A patch of strands and loops that mixes acidic and basic side chains with small residues and glycines is awkward to bind. Its polar groups are content in water, so a binder has to replace the hydrogen bonds it displaces. That is the problem for an antibody Fv against this site on a head decoration protein from Actinomycetes. All structures and binding effects here are computational predictions, with no experimental measurements behind them.

Target sequence: MSPIADNLSNTAENRALDWLMGNATTAPTTPLKVALVTANGSDTTAGTEVTGGSYARKNMTVAAATNGATSNSADLSWTGMPAATVVGVEVWDNAGTPVRLWYGALTTPRTVAAGDELKIVAGSLSFSLA

Starting Fv: VH: EVQLQQSGPVLVKPGASVKISCKASGYTYTFSTDHWVRQSNGKSLEWIGRIFPEDGDTSYKHNFKDKASLTVDKSSSTAYMELHSLTSEDSAVYYCARGSFAYWGQGTTLTVSS VL: QAVVTQESALTTSPGETVTLTCRSSTGAVTDQNDANWVQEKPDHLFTGLIAGSSYRLPGVPARFSGSLIGDKAALTITGAQTEDEAIYFCALQYNNLDVFGGGTKLTVL

Here is the predicted structure of the unmutated complex.
């Protein structure tokens, strides 16, 4: 699976610009977590997250950024998936009310059966700013 | 119905290599992980490794890294494990399991005897 | 290297509630370690019971449930039956590796 989370949410865009331009801003609360969606969202609206089974958002570690890019530094694995067709991923922070930071569609939807394990291998979930 | 059908029992001499197959049916093969596990003398389970069929990515328990090679044929929904340089200590029943160990093959008995 | 520890044996009676545990040498078992429970019945008949710590797989009797209790994963059988006499394994996931426990032999008398 080679998903690309190539869209910042509107909130993340504003926070990144405020940081770069010297305005007050809010850092994400770590660990960052990856969510799976059955319908993609937009800059302002979250997608429809997977529900059922033992599905939960998974903690992500990332490599240090180089040349404006980074990726997940370890595998992300969801065991005990419900039957679902996953069409995208989202990155959320770990605040008390979590904030969505990134979203992206999979190039090919993934249909899993109940009890399946869905995996995103290290290095395959990419993030970049150009 | 999800089913995993493994190849039949194997008797070989020390030093040989063997290839065990595991054919999946009853659901979409490409998007779930195939695991390989062995059970020696009918007791504990030992995880060997896994392969993710979509891209062929593999992970192995350290002591099996040079012993086992995992591959898949997506067109036939079949996973394979090749075992190398067999010794009598490799005699065991070998299983494939799918996803979160939800579905198991029937096992393949490997006997390594001089 | 991570070690997964289970009770070697437990004895229960029909109708009783019994809890099997699964402990990690690396620390508390959390929702990030995904505990999977498997039943082995005679003649090496392996069946998945619980995936992802709490998801009861399709076709598994309702008396089986999975949970996280304290620092451990747990498999609870509420109202044990004689056919539940089996060996129960847990597997814990550590990033890209899985580790099986030694298995718990459950005797139902």
């Amino acid at each position: 699976m080679s998903p690309i989370a190539d869209n910042l949410s509107n909130t993340a865009e504003n926070r990144a610009l405020d940081w770069l331009m010297g305005n007050a801003t809010t850092a994400p609360t770590t660990p960052l977590k990856v969510a799976l969606v059955t319908a993609n969202g937009s800059d302002t609206t979250a997608g429809t997250e997977v529900t059922g089974g033992s599905y939960a958002r998974k903690n992500m570690t990332v490599a240090a950024a180089t040349n404006g890019a980074t990726s997940n530094s370890a595998d992300l694995s969801w065991t005990g998936m419900p039957a679902a067709t996953v069409v995208g991923v989202e990155v959320w922070d770990n605040a008390g009310t979590p904030v969505r930071l990134w979203y992206g569609a999979l190039t090919t939807p993934r249909t899993v059966a109940a009890g399946d394990e869905l995996k995103i291998v290290a290095g395959s979930l990419s993030f970049s700013l150009a | 119905e999800v089913q995993l059908q493994q190849s039949g029992p194997v008797l070989v001499k020390p030093g040989a290599s063997v290839k065990i197959s595991c054919k999946a049916s009853g659901y979409t093969y490409t998007f779930s992980t195939d695991h390989w596990v062995r059970q020696s003398n009918g007791k504990s389970l030992e995880w060997i490794g896994r392969i993710f069929p979509e891209d062929g990515d593999t992970s192995y328990k350290h002591n099996f890294k040079d012993k086992a090679s995992l591959t898949v044929d997506k067109s036939s929904s079949t996973a394979y494990m090749e075992l190398h340089s067999l010794t009598s200590e490799d005699s065991a029943v070998y299983y494939c399991a799918r996803g979160s160990f939800a579905y198991w093959g029937q096992g393949t008995t490997l006997t390594v005897s001089s | 290297q991570a070690v997964v520890t289970q009770e070697s044996a437990l004895t229960t009676s029909p109708g009783e509630t019994v809890t099997l545990t699964c402990r990690s040498s690396t620390g508390a078992v959390t929702d990030q370690n995904d505990a999977n429970w498997v039943q082995e019945k005679p003649d090496h008949l392996f069946t998945g019971l619980i995936a992802g710590s709490s998801y009861r797989l399709p076709g598994v009797p309702a008396r089986f449930s999975g949970s996280l209790i304290g620092d451990k994963a747990a498999l609870t059988i509420t109202g044990a039956q004689t056919e539940d006499e089996a060996i129960y394994f847990c597997a814990l996931q550590y990033n890209n590796l899985d580790v099986f426990g030694g298995g718990t032999k459950l005797t139902v008398l």

HC and LC mark the antibody's heavy and light chains, each numbered sequentially rather than by an antibody scheme. Every mutant is made from, and compared with, the baseline, meaning the best design so far.

## Mutant 1: HC Y103L

This substitution replaces a CDR-H3 tyrosine whose contacts are unknown, since the starting design has no reliable pose. It is predicted to be neutral. The leucine finds no lasting contact, and the baseline stays.

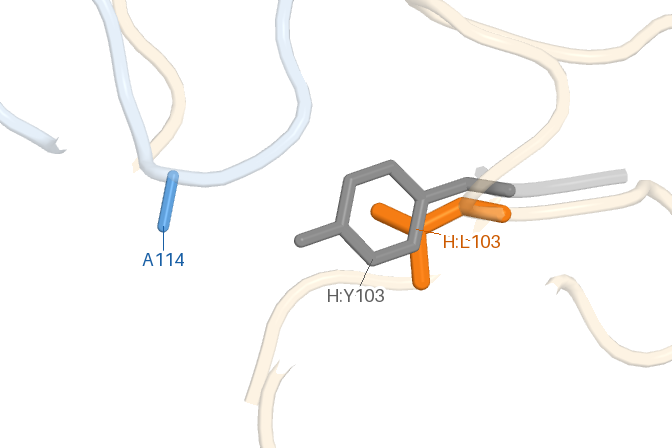
HC Y103L near target A114, with the old side chain gray, the new one orange and the target blue. Only one of the repeated predictions is pictured each time, with dashes for its possible hydrogen bonds; only those that persist from model to model count as bonds in the text.

## Mutant 2: HC T33A and LC L57F

A CDR-H1 threonine shrinks and a CDR-L2 leucine turns aromatic, again with no starting contacts to go on. Computed binding goes up, and both substitutions enter the baseline. HC A33 grazes target E117 and LC F57 brushes target G115. Such faint contacts explain little, and neither change can be credited alone.

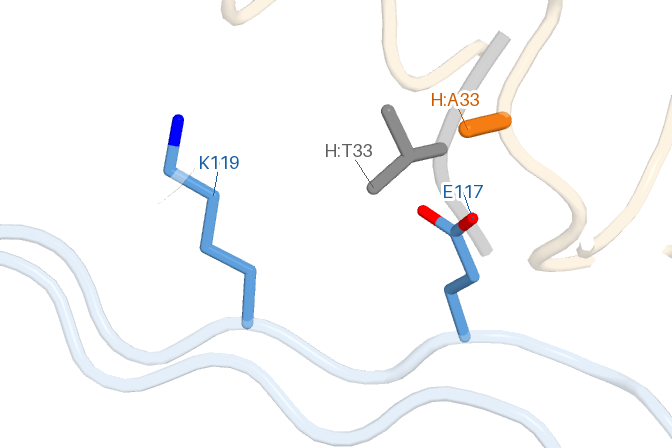
HC T33A with target E117 and K119.

## Mutant 3: HC F31Y

A hydroxyl is added to a CDR-H1 ring that rests against target R110, T111 and V112. The change is predicted to be harmless but is not kept. The tyrosine packs against R110 only, suggesting that the other contacts matter little.

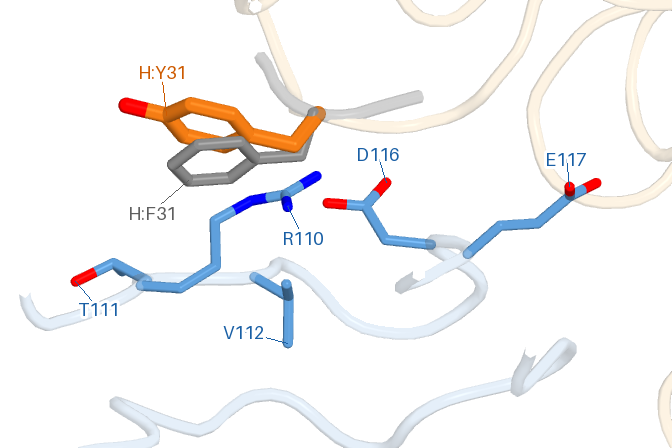
HC F31Y with target R110, T111, V112, D116 and E117.

## Mutant 4: HC S32R and LC N96Y

HC S32 hydrogen-bonds to target D116, while LC N96 in CDR-L3 bonds to target D75 and lies against it and K119. Enlarging both is predicted to be harmful, and the pose becomes uncertain. Arginine might seem a natural partner for aspartate, but either bulky replacement could overshoot where a short polar group fits.

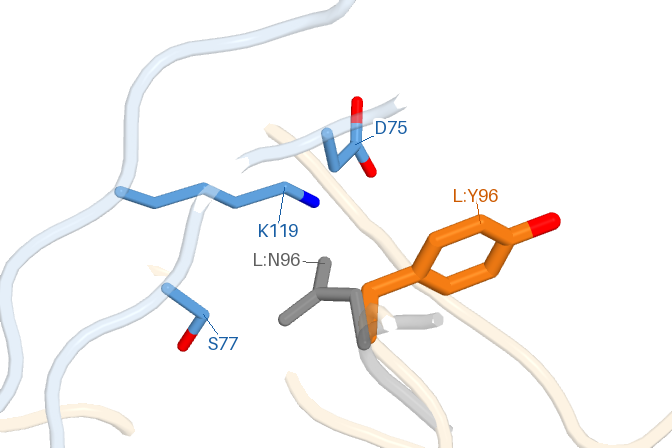
LC N96Y with target D75, S77 and K119.

## Mutant 5: LC G52K

This CDR-L2 glycine makes a backbone hydrogen bond to target S54. With lysine in its place, the Fv is far less likely to bind, by the model. No dependable pose remains. The close backbone approach may leave no room for a side chain, or the loop may need a conformation that favors glycine.

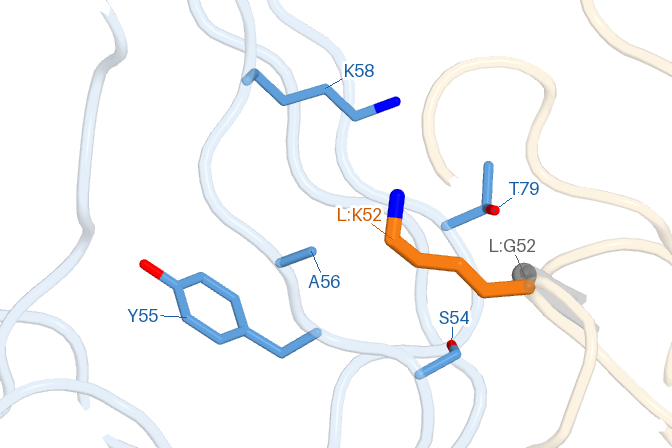
LC G52K with target S54, Y55, A56, K58 and T79.

## Mutant 6: HC S100G and LC G52Q

HC S100 in CDR-H3 hydrogen-bonds to the backbone of target G80 and G115, and LC G52 bonds to target S54. Computed binding goes down, and the model cannot place the Fv with confidence. This fits a need for glycine at LC 52, although losing the serine hydroxyl could also contribute.

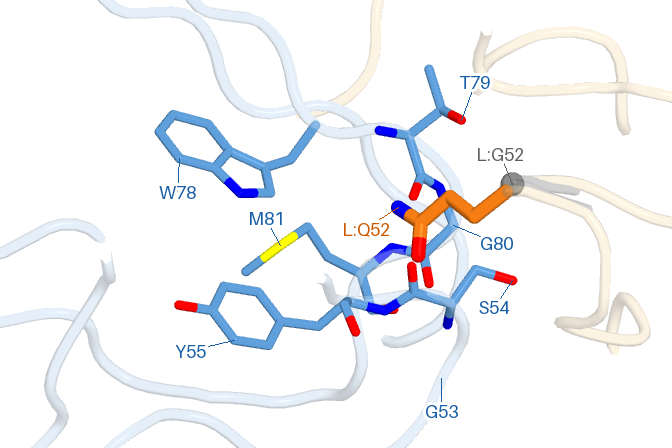
LC G52Q laid onto the baseline pose, with target G53, S54, Y55, W78, T79, G80 and M81.

## Mutant 7: HC E54D and LC Y55L

HC E54 in CDR-H2 forms a salt bridge with target R110. LC Y55 in CDR-L2 covers target G53, A114 and G115, and its backbone bonds to target S54. The pair is predicted to be neutral and is left behind. Aspartate keeps the salt bridge, while leucine keeps the backbone bond and packs against target G80 instead. Preserving those polar links may be enough.

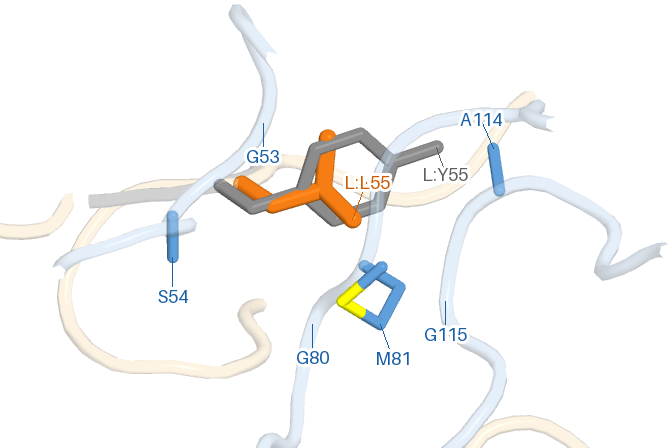
LC Y55L with target G53, S54, G80, M81, A114 and G115.

## Mutant 8: HC P53Y

This CDR-H2 proline has no persistent contact with the target. Replacing it is predicted to be beneficial, and the tyrosine joins the baseline, though it makes no lasting contact either. Elsewhere, HC S32 gains a hydrogen bond to target R110 and a backbone bond to D116, HC H35 packs against target E117, and HC F31 leaves R110. The effect looks indirect, perhaps because the new residue lets neighboring CDR-H1 settle differently.

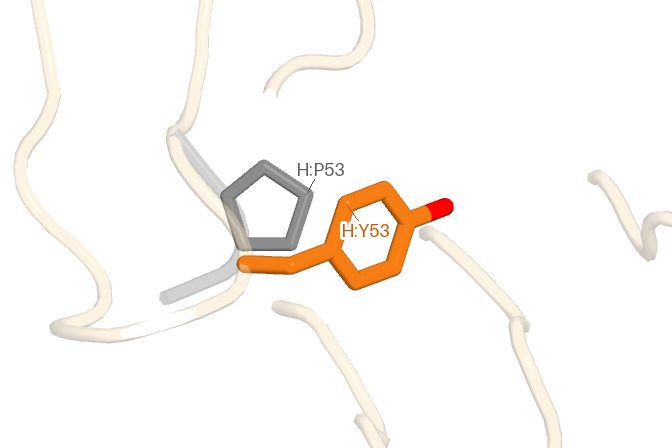
HC P53Y, with no target residue close enough to draw.

## Mutant 9: HC Y29K and HC F31Y

In CDR-H1, HC Y29 lies against target A113 and HC F31 now sits on target D116. Together the substitutions are predicted to be deleterious. The lysine makes no stable contact, and the new tyrosine packs against and hydrogen-bonds to target R110. HC S32 loses its bonds to R110 and D116, which may cost more than the tyrosine gains.

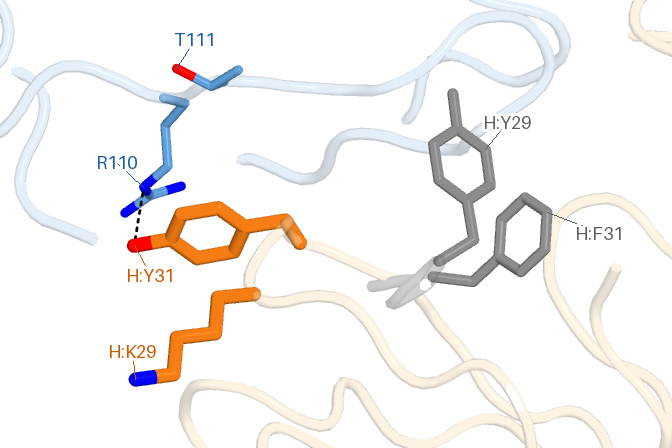
HC F31Y and Y29K with target R110 and T111, the old binder laid onto the new pose.

## Mutant 10: LC Q32D

This CDR-L1 glutamine hydrogen-bonds to the backbone of target R57 and N59 and packs along K58 and N59. Computed binding goes down sharply. Aspartate holds on to N59 alone, and LC D34 loses its bond to the backbone of target T79, while HC D55 picks up one to the backbone of target M1. Despite the basic residues nearby, the site appears to need glutamine's reach and its amide, which can donate hydrogen bonds as a carboxylate cannot.

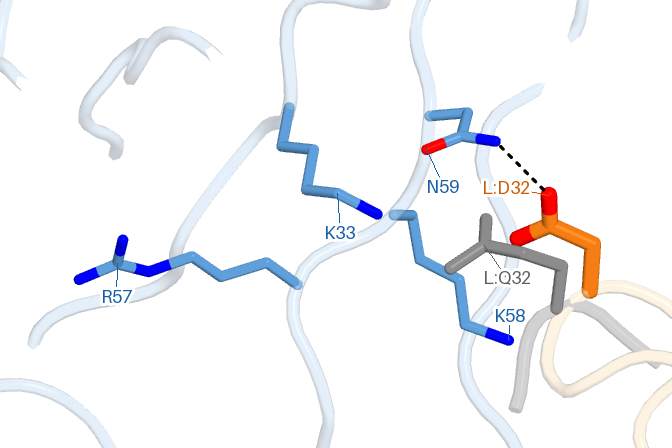
LC Q32D with target K33, R57, K58 and N59.

## Mutant 11: HC F31Y

The phenylalanine on target D116 now becomes tyrosine on its own. Computed binding holds level, so the baseline stands. The ring stays on D116, although HC S32 loses its bond to target R110. This points to HC Y29K, alone or in combination, as the trouble in mutant 9.

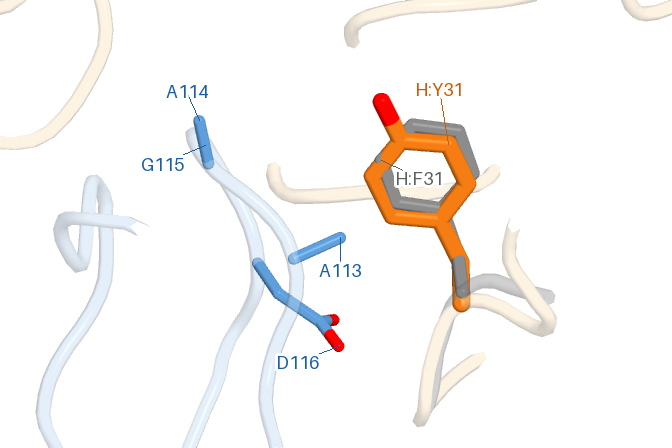
HC F31Y with target A113, A114, G115 and D116.

## Mutant 12: HC H35F and LC D34T

HC H35 in CDR-H1 touches and hydrogen-bonds to target E117. LC D34 in CDR-L1 forms a salt bridge with target K58 and bonds to both the side chain and backbone of T79. Replacing them is predicted to be very harmful, leaving no trustworthy pose. Phenylalanine cannot hydrogen-bond to the glutamate and threonine has no charge to offer the lysine, so either loss could be responsible.

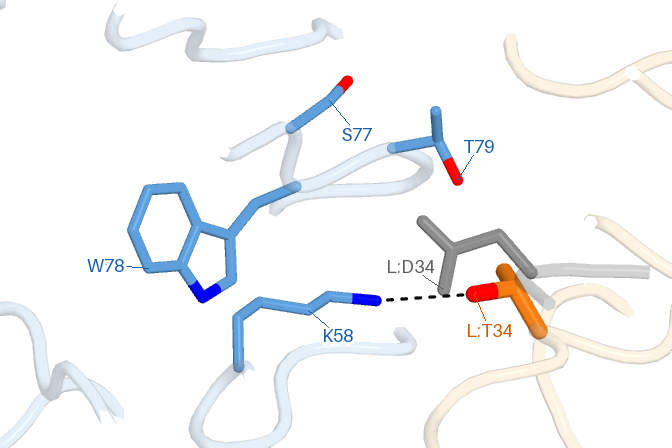
LC D34T with target K58, S77, W78 and T79.

## Mutant 13: HC A33L and LC S54Y

HC A33 nestles against target E117, and LC S54 in CDR-L2 bonds through its backbone to target S54. By the model, this mutant is much less likely to bind. Both contacts survive, the tyrosine adds packing on target S54, and LC Q93 gains a bond to E117. However, HC H35 lets go of E117 and LC N96 loses its bond to target D75. Leucine may crowd the glutamate away from the histidine, though the tyrosine could share the blame.

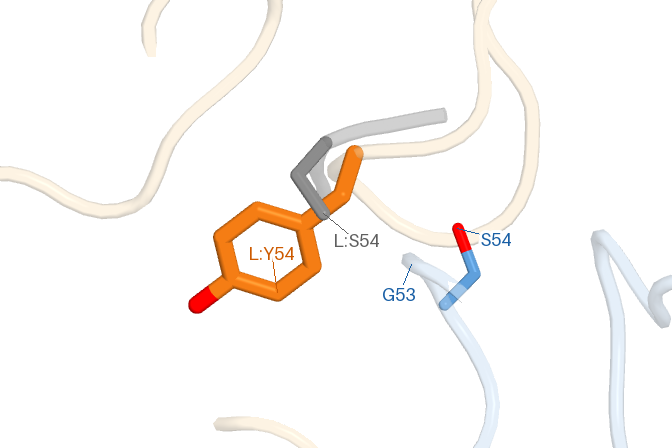
LC S54Y with target G53 and S54.

## Mutant 14: HC A102G and LC S54K

HC A102 in CDR-H3 has no regular target contact, while LC S54 makes its backbone bond to target S54. Computed binding goes up greatly, and both substitutions are carried forward. The lysine keeps that bond and packs against target S54, and the glycine stays out of contact. HC S100 gains a backbone bond to target E117, while LC F57 leaves target G115. Glycine may let CDR-H3 adjust toward E117, but the two effects cannot be separated.

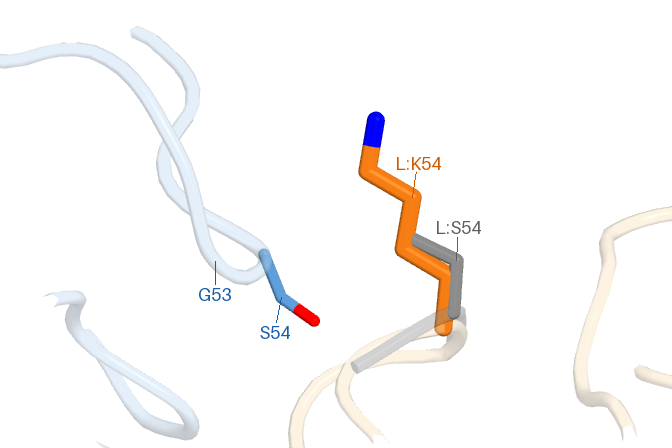
LC S54K with target G53 and S54.

## Mutant 15: HC E54D

In this baseline, HC E54 no longer holds a steady contact. Shortening it is predicted to be neutral, so the glutamate remains. Aspartate does form a salt bridge with target R110, but that may barely repay the water both charges give up.

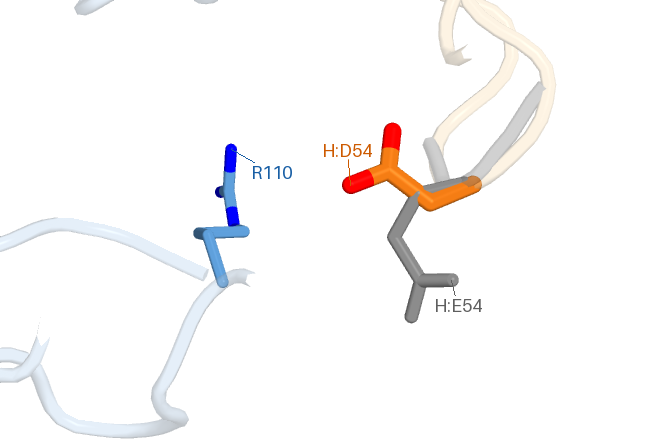
HC E54D with target R110.

## Mutant 16: LC D31T

This CDR-L1 aspartate rests on target A56, and its backbone bonds to target K58. The substitution is predicted to be harmless and is not adopted. Threonine keeps both contacts, which apparently need no charge. Elsewhere, HC D57 comes close to the like-charged target D75.

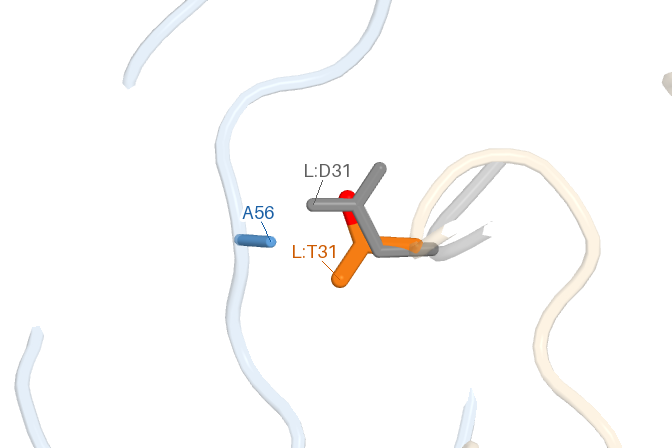
LC D31T with target A56.

## Mutant 17: HC F31Y and LC S53T

HC F31 sits on target D116, and LC S53 in CDR-L2 only skims target S54. Computed binding barely moves, and the baseline is unchanged. Both replacements repeat the old contacts, so the added hydroxyl and methyl seem to find nothing to do.

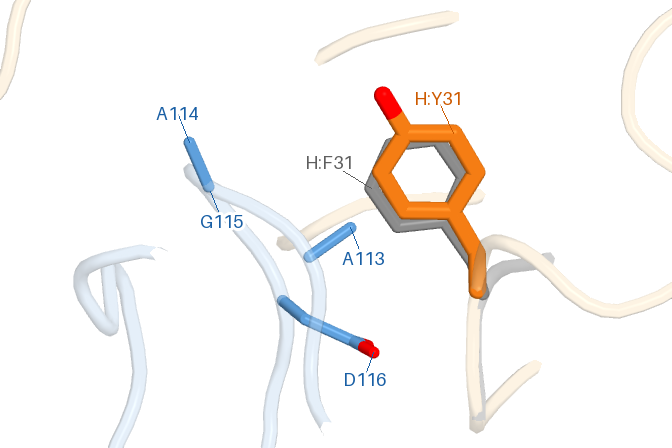
HC F31Y with target A113, A114, G115 and D116.

## What the target wants

The best design is mutant 14, carrying HC T33A, P53Y and A102G with LC S54K and L57F. It has a confidently modelled interface and is predicted to bind far better than the start.

Final Fv: VH: EVQLQQSGPVLVKPGASVKISCKASGYTYTFSADHWVRQSNGKSLEWIGRIFYEDGDTSYKHNFKDKASLTVDKSSSTAYMELHSLTSEDSAVYYCARGSFGYWGQGTTLTVSS VL: QAVVTQESALTTSPGETVTLTCRSSTGAVTDQNDANWVQEKPDHLFTGLIAGSKYRFPGVPARFSGSLIGDKAALTITGAQTEDEAIYFCALQYNNLDVFGGGTKLTVL

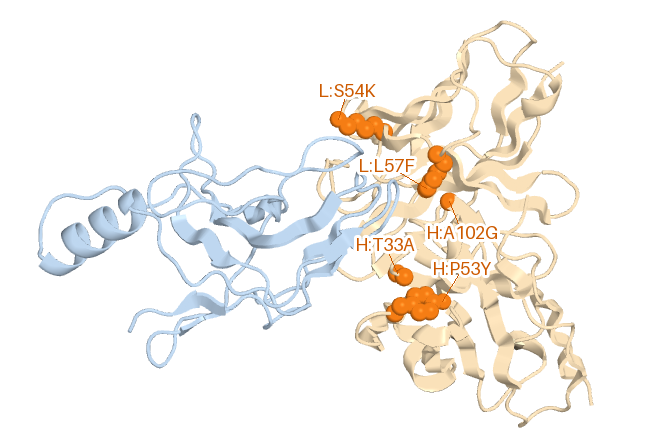
The final complex, with the target pale blue, the binder pale orange and side chains that differ from the start as orange spheres.

The predictions favor closely fitted polar contacts. On the heavy chain, these come from serine at HC 32 for target R110 and D116, histidine at HC 35 for E117, and serine at HC 100 for the backbone of G80 and G115, with a small residue at HC 33. Target K119 meets the acid of HC D57, the hydroxyl of HC S59 and the ring of HC F52, none of which was varied.

On the light chain, the clearest preferences are glutamine at LC 32 for the backbone of target R57 and N59, and glycine at LC 52, where CDR-L2 bonds to target S54. Aspartate at LC 34 for target K58 and T79 and asparagine at LC 96 for target D75 also look worth keeping, though they were changed only in pairs, like HC 32, 33, 35 and 100.

Away from direct contact, the model favors tyrosine over proline at HC 53, and it favors glycine at HC 102 together with lysine at LC 54. HC 31, HC 54 and LC 31 tolerate modest changes. The predictions argue against adding bulk at close contacts, stripping polar partners from the target's charges, and giving up a backbone hydrogen bond for a charge that merely looks complementary.